# A nanobody against an anti-sigma factor antagonist

The target was an anti-sigma factor antagonist, or possibly one domain of it: MTEMKDFPEVNGWTVVPLSGDLDDFAATEVRRLLHFLVDGGAVRLVVDLAAVGFIDSTGLNVLLGAARRARDGNGALRLAGAGPRVRDLIDLTGVAALLPLYPDTAAACV

The starting nanobody, numbered sequentially along its chain: QVQLVESGGGLVQAEGSLRLSCLVSGDYLSRNKAGWYRQAPGKQREFVARINKYGDTEYADSVRGRFTISKDNSKKTLYLQMGSLQPEDTAVYYCRLDFVLAYWGQGTQVTVSS

In silico complex, binder last:
């Protein structure tokens, strides 16, 4: 099920405040949401991870796939507000160049 | 669609007790983190308590020892047992569910009189 929700736009960036764990259970719905936004024209995305405590490999692949889709639409996907655990995962996997991290949404929307 | 309906609010005297309920649609409560937040007039919404899918709980310092969060997955209901209530606990209490996005109920008023 895909639901359109009003997401704030800041300086041309659509801010998507994800919540809960980004794991196998949530991955399909997160993919559908992000693809829906990109395919609908919101190709400049900030995914706010402040309320996301855990991301597994499936969740990370969803973010990478959405980032590629945004780039294909001449946009970008940025991450904001990642906690220590999520930040460490991105550093360990070496994907920071593909998923740029920002300390918060204000910094990510500049 | 995720729906949350709070109930159990009302007027209670200081040092009293109250139990809030939040009915959560579907299967979402058993599989996701859920919690309670509150907002007093003129203040920002603040965290009260949360419970994850494994039953682990977390509390704001201001309510630790007085409030207990729990859930009954078979009844699809999240609870907040509030004890030793003080006027400072007066607020609208909101149920929250974390699945992909944050979902909020409409809130239930708790008023603690002296």

All structures and binding outcomes described here were predicted by computation, and none was measured.

## CDR3 against Ser19 and the nearby helix

The first design put serine in place of Asp98 and glycine in place of Ala102, both in the nanobody's CDR3. Asp98 had rested against the target's Ser19 and hydrogen-bonded to it, while Ala102 had made a backbone hydrogen bond to the target's Lys5. The pair was predicted to weaken binding greatly, and the model could no longer place the nanobody reliably. Serine may have been too short to reach Ser19, or glycine may have loosened the loop, but the two effects could not be separated. The starting sequence remained the parent.

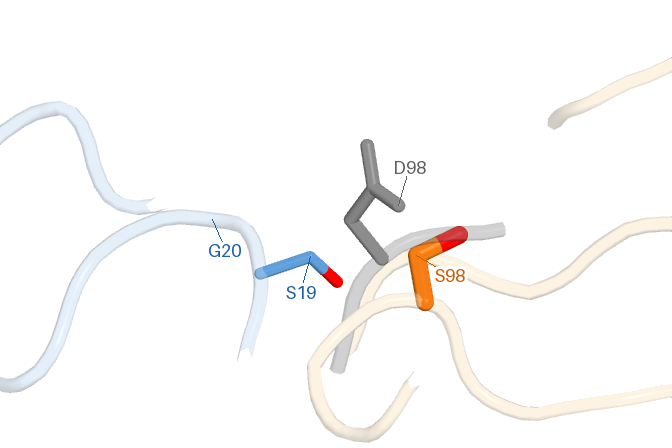
Serine in place of Asp98 near the target's Ser19 and Gly20, with the old side chain gray, the new one orange and target residues blue. Each close-up shows one of several predicted models, with close polar atoms joined by dashes; the text follows the consensus of the predictions, so the two can differ.

Next came tyrosine in place of Val100. In the parent, this valine paired backbone to backbone with the target's Ser19 and set its side chain against Val30, on a target helix. The result was a large predicted loss, with no dependable binding geometry. A backbone pairing leaves a residue little freedom to move, so the ring probably had no way to fit without pulling that bond apart.

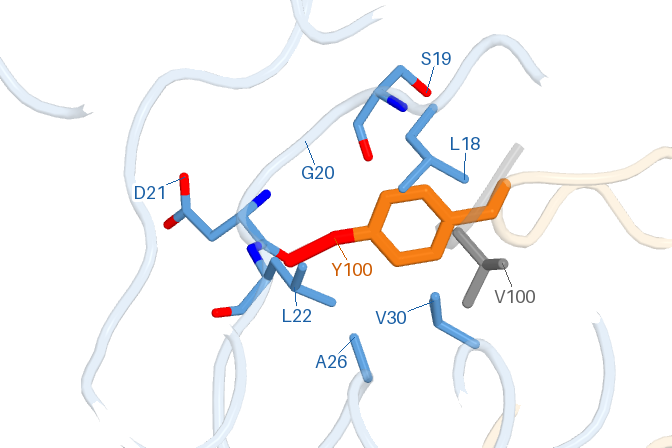
Tyrosine in place of Val100, with target residues including Leu18, Ser19, Ala26 and Val30.

Leucine in place of Val100 kept an aliphatic side chain at the same contact with the target's Ser19 and Val30. This design came out far behind the parent in the prediction, and its position on the target was uncertain. Leucine is longer than valine and lacks the branch at the beta carbon that favors an extended backbone. Either difference could have mattered, and hydrophobicity alone was evidently not enough.

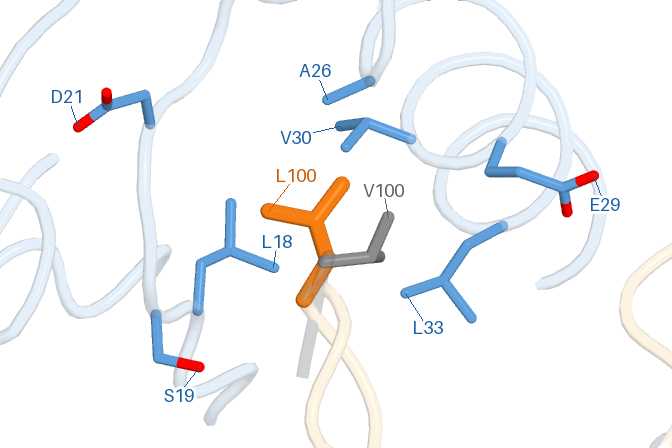
Leucine in place of Val100, among the target's Ser19, Ala26, Glu29, Val30 and Leu33.

One residue earlier, asparagine went in place of Phe99, whose ring had lain across the target's Phe25, Ala26 and Glu29. By the model, the nanobody became much less likely to bind, and no convincing complex emerged. A small polar amide would have covered little of the nonpolar surface offered by Phe25, Ala26 and the stem of Glu29, which was the likely cause.

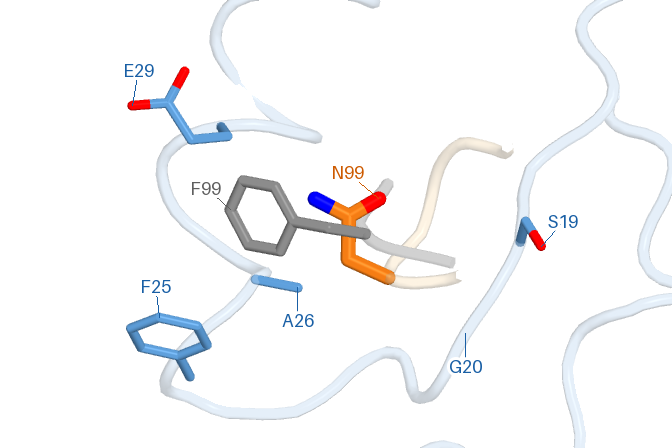
Asparagine in place of Phe99, laid onto the parent's pose beside the target's Phe25, Ala26 and Glu29.

Another design combined asparagine in place of Asp98 with arginine in place of Val100. Both original residues had hydrogen-bonded to the target's Ser19, and the valine had also touched Val30. Together the mutations gave a large predicted loss and left the binding mode unresolved. A long, charged arginine seemed a poor match for a site that had tolerated neither tyrosine nor leucine. Whether removing the charge at position 98 added to the damage could not be told.

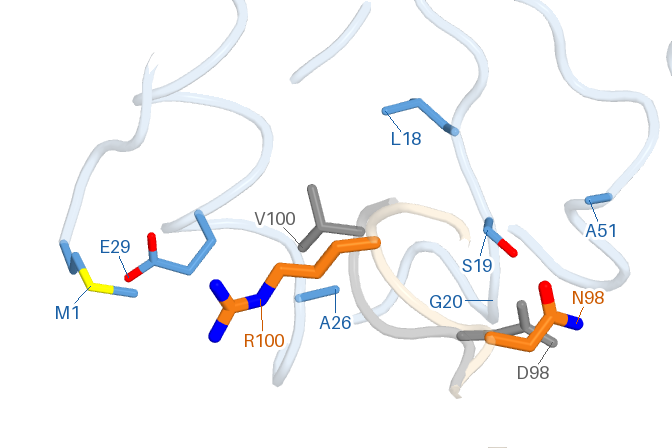
Asparagine in place of Asp98 and arginine in place of Val100, laid onto the parent's pose near the target's Leu18, Ser19, Ala26 and Glu29.

Isoleucine in place of Val100 kept the beta branch and added a single carbon to the side chain facing the target's Val30. It was predicted to weaken binding sharply, and the model settled on no trustworthy arrangement. Branching was therefore not sufficient either. Every replacement tried here was larger than valine, so the simplest inference was a tight limit on space between the Ser19 backbone and the helix.

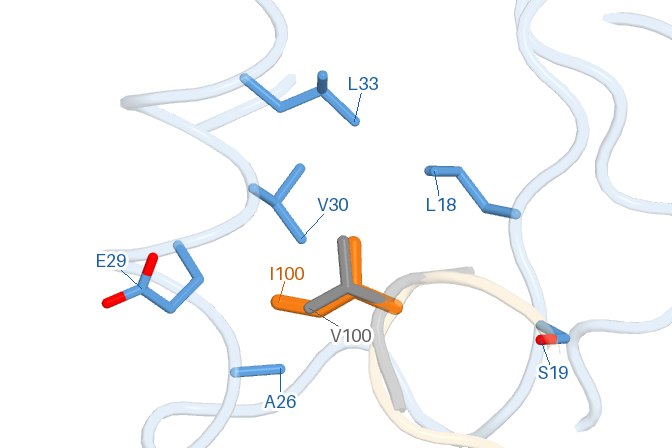
Isoleucine in place of Val100, with the target's Ser19, Ala26, Val30 and Leu33.

## Around Phe25 and Ser19

In CDR1, methionine was tried in place of Arg31, which had leaned on the target's Phe25. Predicted binding was essentially unchanged, and the parent was kept. Methionine met the same ring, suggesting that a long, flexible side chain was enough for this contact and that the positive charge was dispensable.

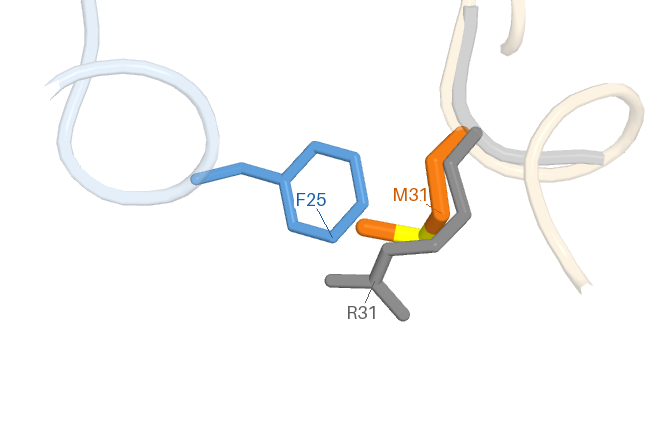
Methionine in place of Arg31, beside the target's Phe25.

At the start of CDR3, tyrosine went in place of Arg96, another hydrogen-bonding partner of the target's Ser19. The design fell far behind in the prediction and could not be positioned with any certainty. Tyrosine can donate a hydrogen bond, but its rigid ring probably could not deliver the hydroxyl to the spot that the flexible arginine had reached. The positive charge was lost as well.

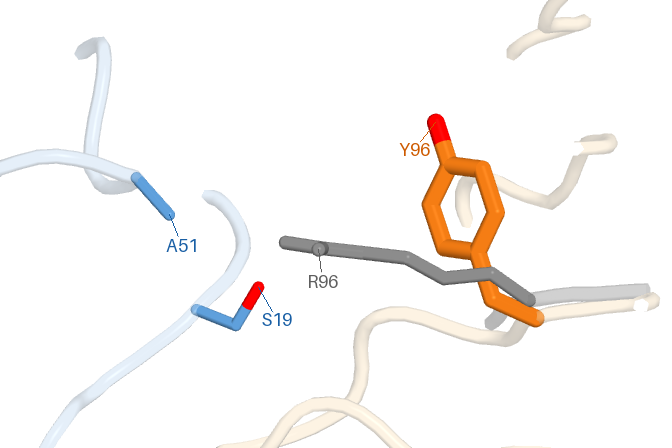
Tyrosine in place of Arg96, with the target's Ser19 and Ala51.

Glutamate in place of Asp98 was then paired with leucine in place of Phe99. The aspartate had bonded to the target's Ser19, and the phenylalanine had covered Phe25, Ala26 and Glu29. A large predicted loss followed, without a reliable model of the complex. Each mutation preserved chemical character while changing shape: the carboxylate moved farther out, and a flat ring became a smaller, branched group. Either or both could have spoiled the fit.

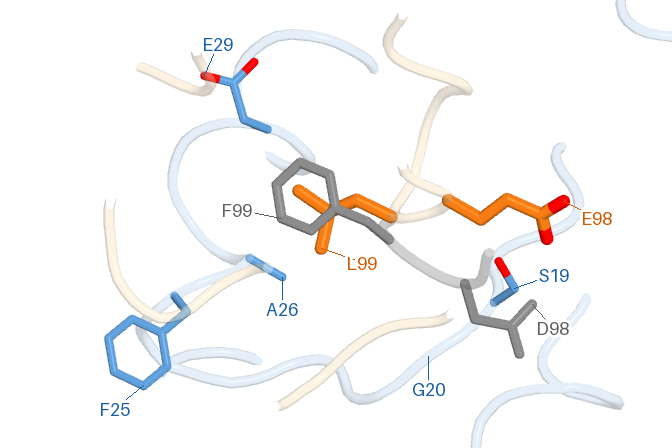
Glutamate in place of Asp98 and leucine in place of Phe99, near the target's Ser19, Phe25, Ala26 and Glu29.

Back in CDR1, valine went in place of Asn32, which had only grazed the target's Phe25. This mutation was predicted to strengthen binding, and the design became the new parent. Val32 now sat properly against the Phe25 ring. The gain probably came from exchanging a polar amide, which prefers water, for a compact hydrophobic group that could help bury an aromatic side chain.

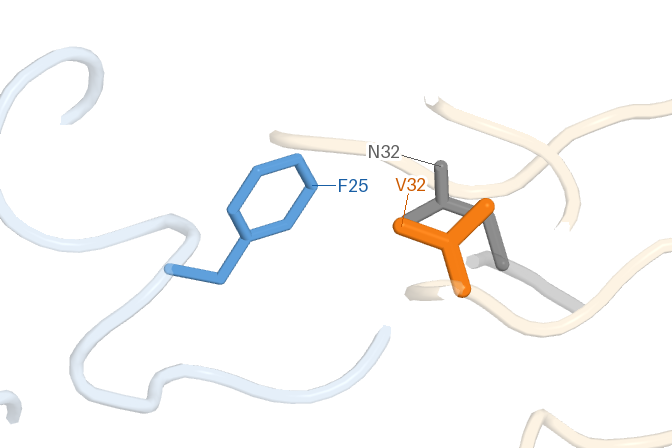
Valine in place of Asn32, next to the target's Phe25.

With Val32 retained, the next design had tyrosine in place of Phe99, the ring spanning the target's Phe25, Ala26 and Glu29. It came out ahead in the prediction and took over as parent. Tyr99 touched the same residues and showed no new hydrogen bond, so the contacts did not explain the gain. Keeping an aromatic ring did distinguish it from the asparagine and leucine designs, and the hydroxyl may have suited the polar surroundings of Glu29.

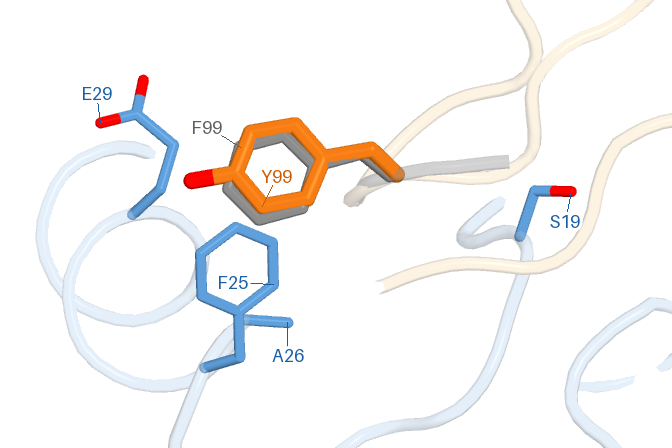
Tyrosine in place of Phe99, with the target's Ser19, Phe25, Ala26 and Glu29.

## The margin of the interface near Ala51

Threonine was tried in place of Lys33, a CDR1 residue that had no consistent contact with the target. The model judged this design about as likely to bind as the parent, and the mutation was not kept. Threonine found no lasting partner either, so the lysine's length and charge had apparently been contributing little.

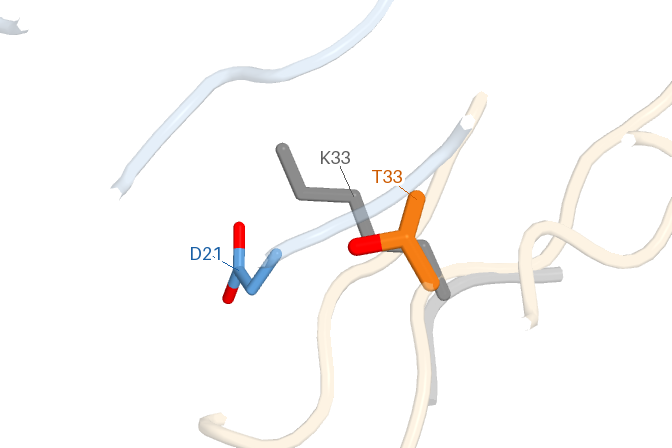
Threonine in place of Lys33, with the target's Asp21.

The following design carried arginine in place of Lys33 and glutamine in place of Tyr103. The lysine had been free of steady contacts, and the tyrosine, at the end of CDR3, had just brushed the target's Glu3. The pair brought a predicted gain, and both mutations passed into the new parent. Arg33 hydrogen-bonded to the backbone of the target's Ala51, while Gln103 held no persistent contact. The nanobody's Leu101 also gained contacts with the target's Pro17 and Leu33. Arginine's broad guanidinium may have reached a carbonyl that lysine and threonine had not engaged, or removing the tyrosine may have let CDR3 settle closer. Neither mutation was tested alone, so the credit belonged to the pair.

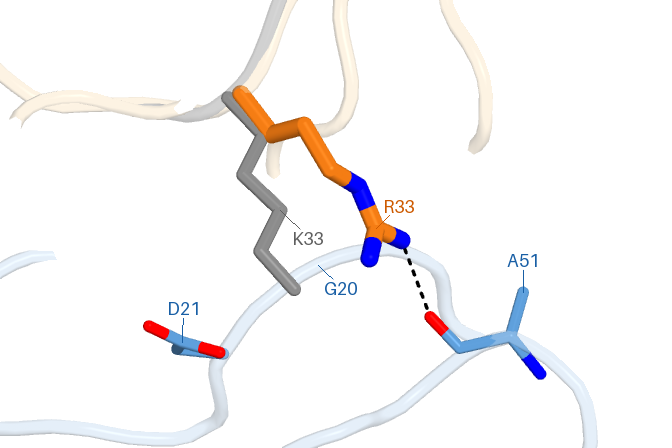
Arginine in place of Lys33, near the target's Gly20, Asp21 and Ala51.

## The Ser19 loop and the hydrophobic patch beside it

On this parent, threonine went in place of Asp98, which still touched the target's Ser19 and hydrogen-bonded to it. The design was far less likely to bind, by the model, and had no well-defined placement. As the only design to change position 98 alone, it gave the clearest evidence for the aspartate. Taken with the paired mutations, it suggested that Ser19 called for a carboxylate at just this reach, which serine, threonine, asparagine and glutamate could not supply.

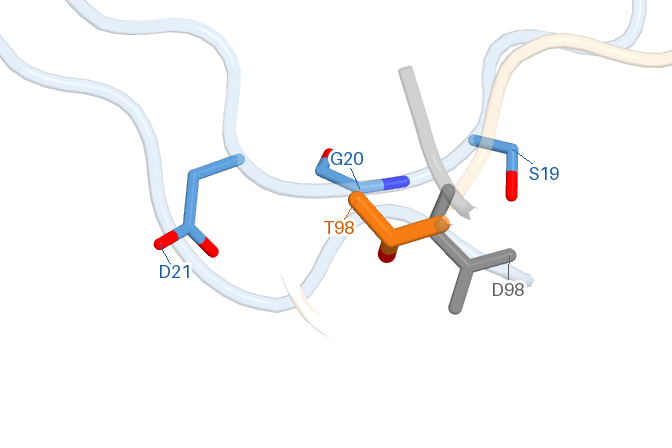
Threonine in place of Asp98, laid onto the parent's pose near the target's Ser19, Gly20 and Asp21.

Serine in place of Ala34 altered a CDR1 position with no regular target contact. The prediction showed neither a real gain nor a loss, and alanine stayed. Ser34 also remained clear of the target, so the added hydroxyl presumably had nothing to offer the interface.

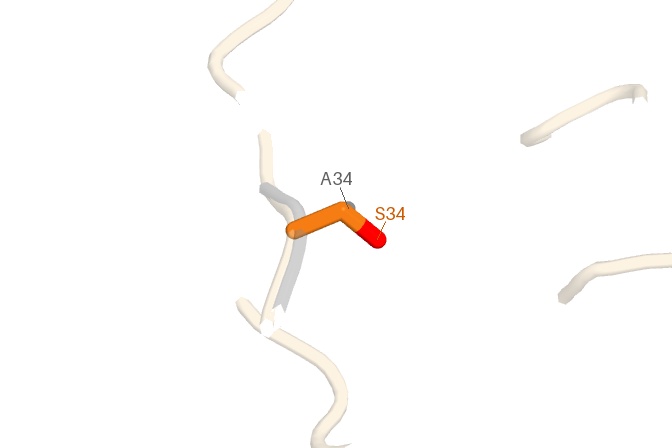
Serine in place of Ala34, with no target residue close enough to be drawn.

Phenylalanine was then put in place of Leu101, which had nestled among the target's Phe7, Pro17, Leu18 and Leu33. The mutation was predicted to weaken binding severely and was dropped. Phe101 still reached Phe7 but lost the rest of the patch. The larger, flat ring probably could not enter the contour that the branched leucine had filled.

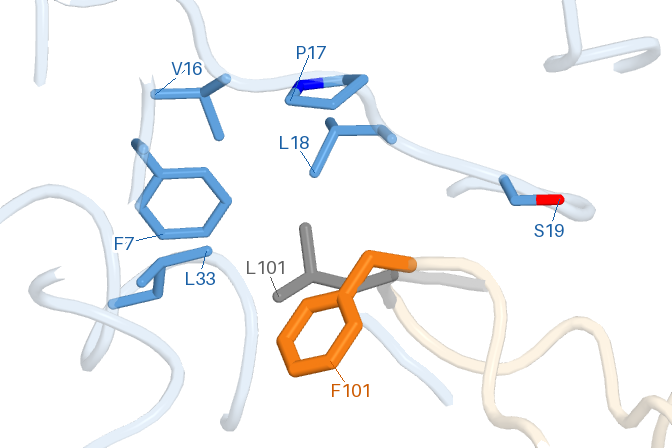
Phenylalanine in place of Leu101, with target residues including Phe7, Pro17, Leu18 and Leu33.

Next door, serine went in place of Ala102, which in this parent made only a glancing contact with the target's Ser19. This design came out far behind in the prediction, with no credible bound arrangement, and the parent stood. So faint a contact did not account for so large a loss. Since the earlier glycine design had also fared badly, albeit with a second mutation, alanine may have helped to maintain the shape of CDR3.

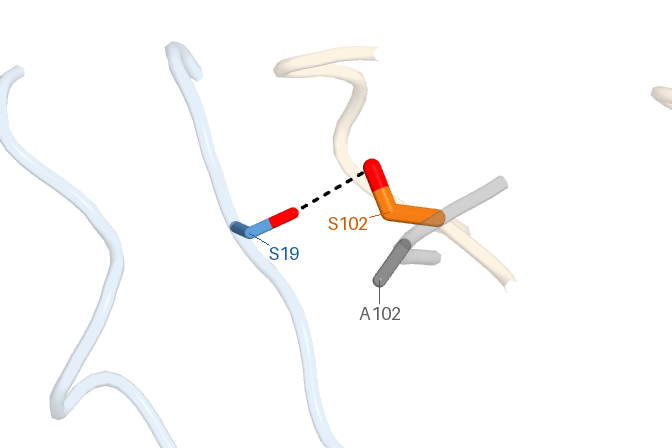
Serine in place of Ala102, beside the target's Ser19.

## The complex as a whole

The best design had valine in place of Asn32, arginine in place of Lys33, tyrosine in place of Phe99 and glutamine in place of Tyr103. It came out far ahead of the starting nanobody in the prediction, and its interface was modelled with confidence.

Its sequence was: QVQLVESGGGLVQAEGSLRLSCLVSGDYLSRVRAGWYRQAPGKQREFVARINKYGDTEYADSVRGRFTISKDNSKKTLYLQMGSLQPEDTAVYYCRLDYVLAQWGQGTQVTVSS

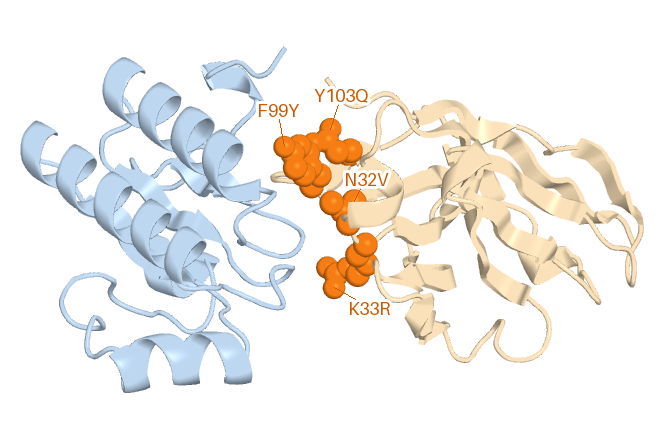
The final complex, with the target pale blue, the nanobody pale orange and the side chains that differ from the start shown as orange spheres.

## What the target wanted from a binder

The predictions favored a precise fit around the target's Ser19, with the nanobody's Arg96 and Asp98 supplying hydrogen bonds and Val100 pairing with its backbone. On either side of that valine, they favored an aromatic ring at position 99, preferably tyrosine, over the target's Phe25, Ala26 and Glu29, and leucine at 101 against Phe7, Pro17, Leu18 and Leu33.

There was more latitude around the target's Phe25, which the nanobody's Tyr28, Arg31 and Val32 helped to enclose. Position 31 accepted arginine or methionine, and position 32 did better with a small hydrophobe than with an amide. Toward the edge, the nanobody's Arg33 bonded to the backbone of the target's Ala51, though it was favored only in company with Gln103. The nanobody's Lys53 kept its salt bridge to the target's Asp23 and was never varied.

The changes to avoid, by the model, lay in CDR3: a side chain larger than valine at 100, a small polar residue at 99, phenylalanine at 101, and disturbance of Arg96, Asp98 or Ala102. The predictions favored preserving the shape of that loop and adding contacts around it.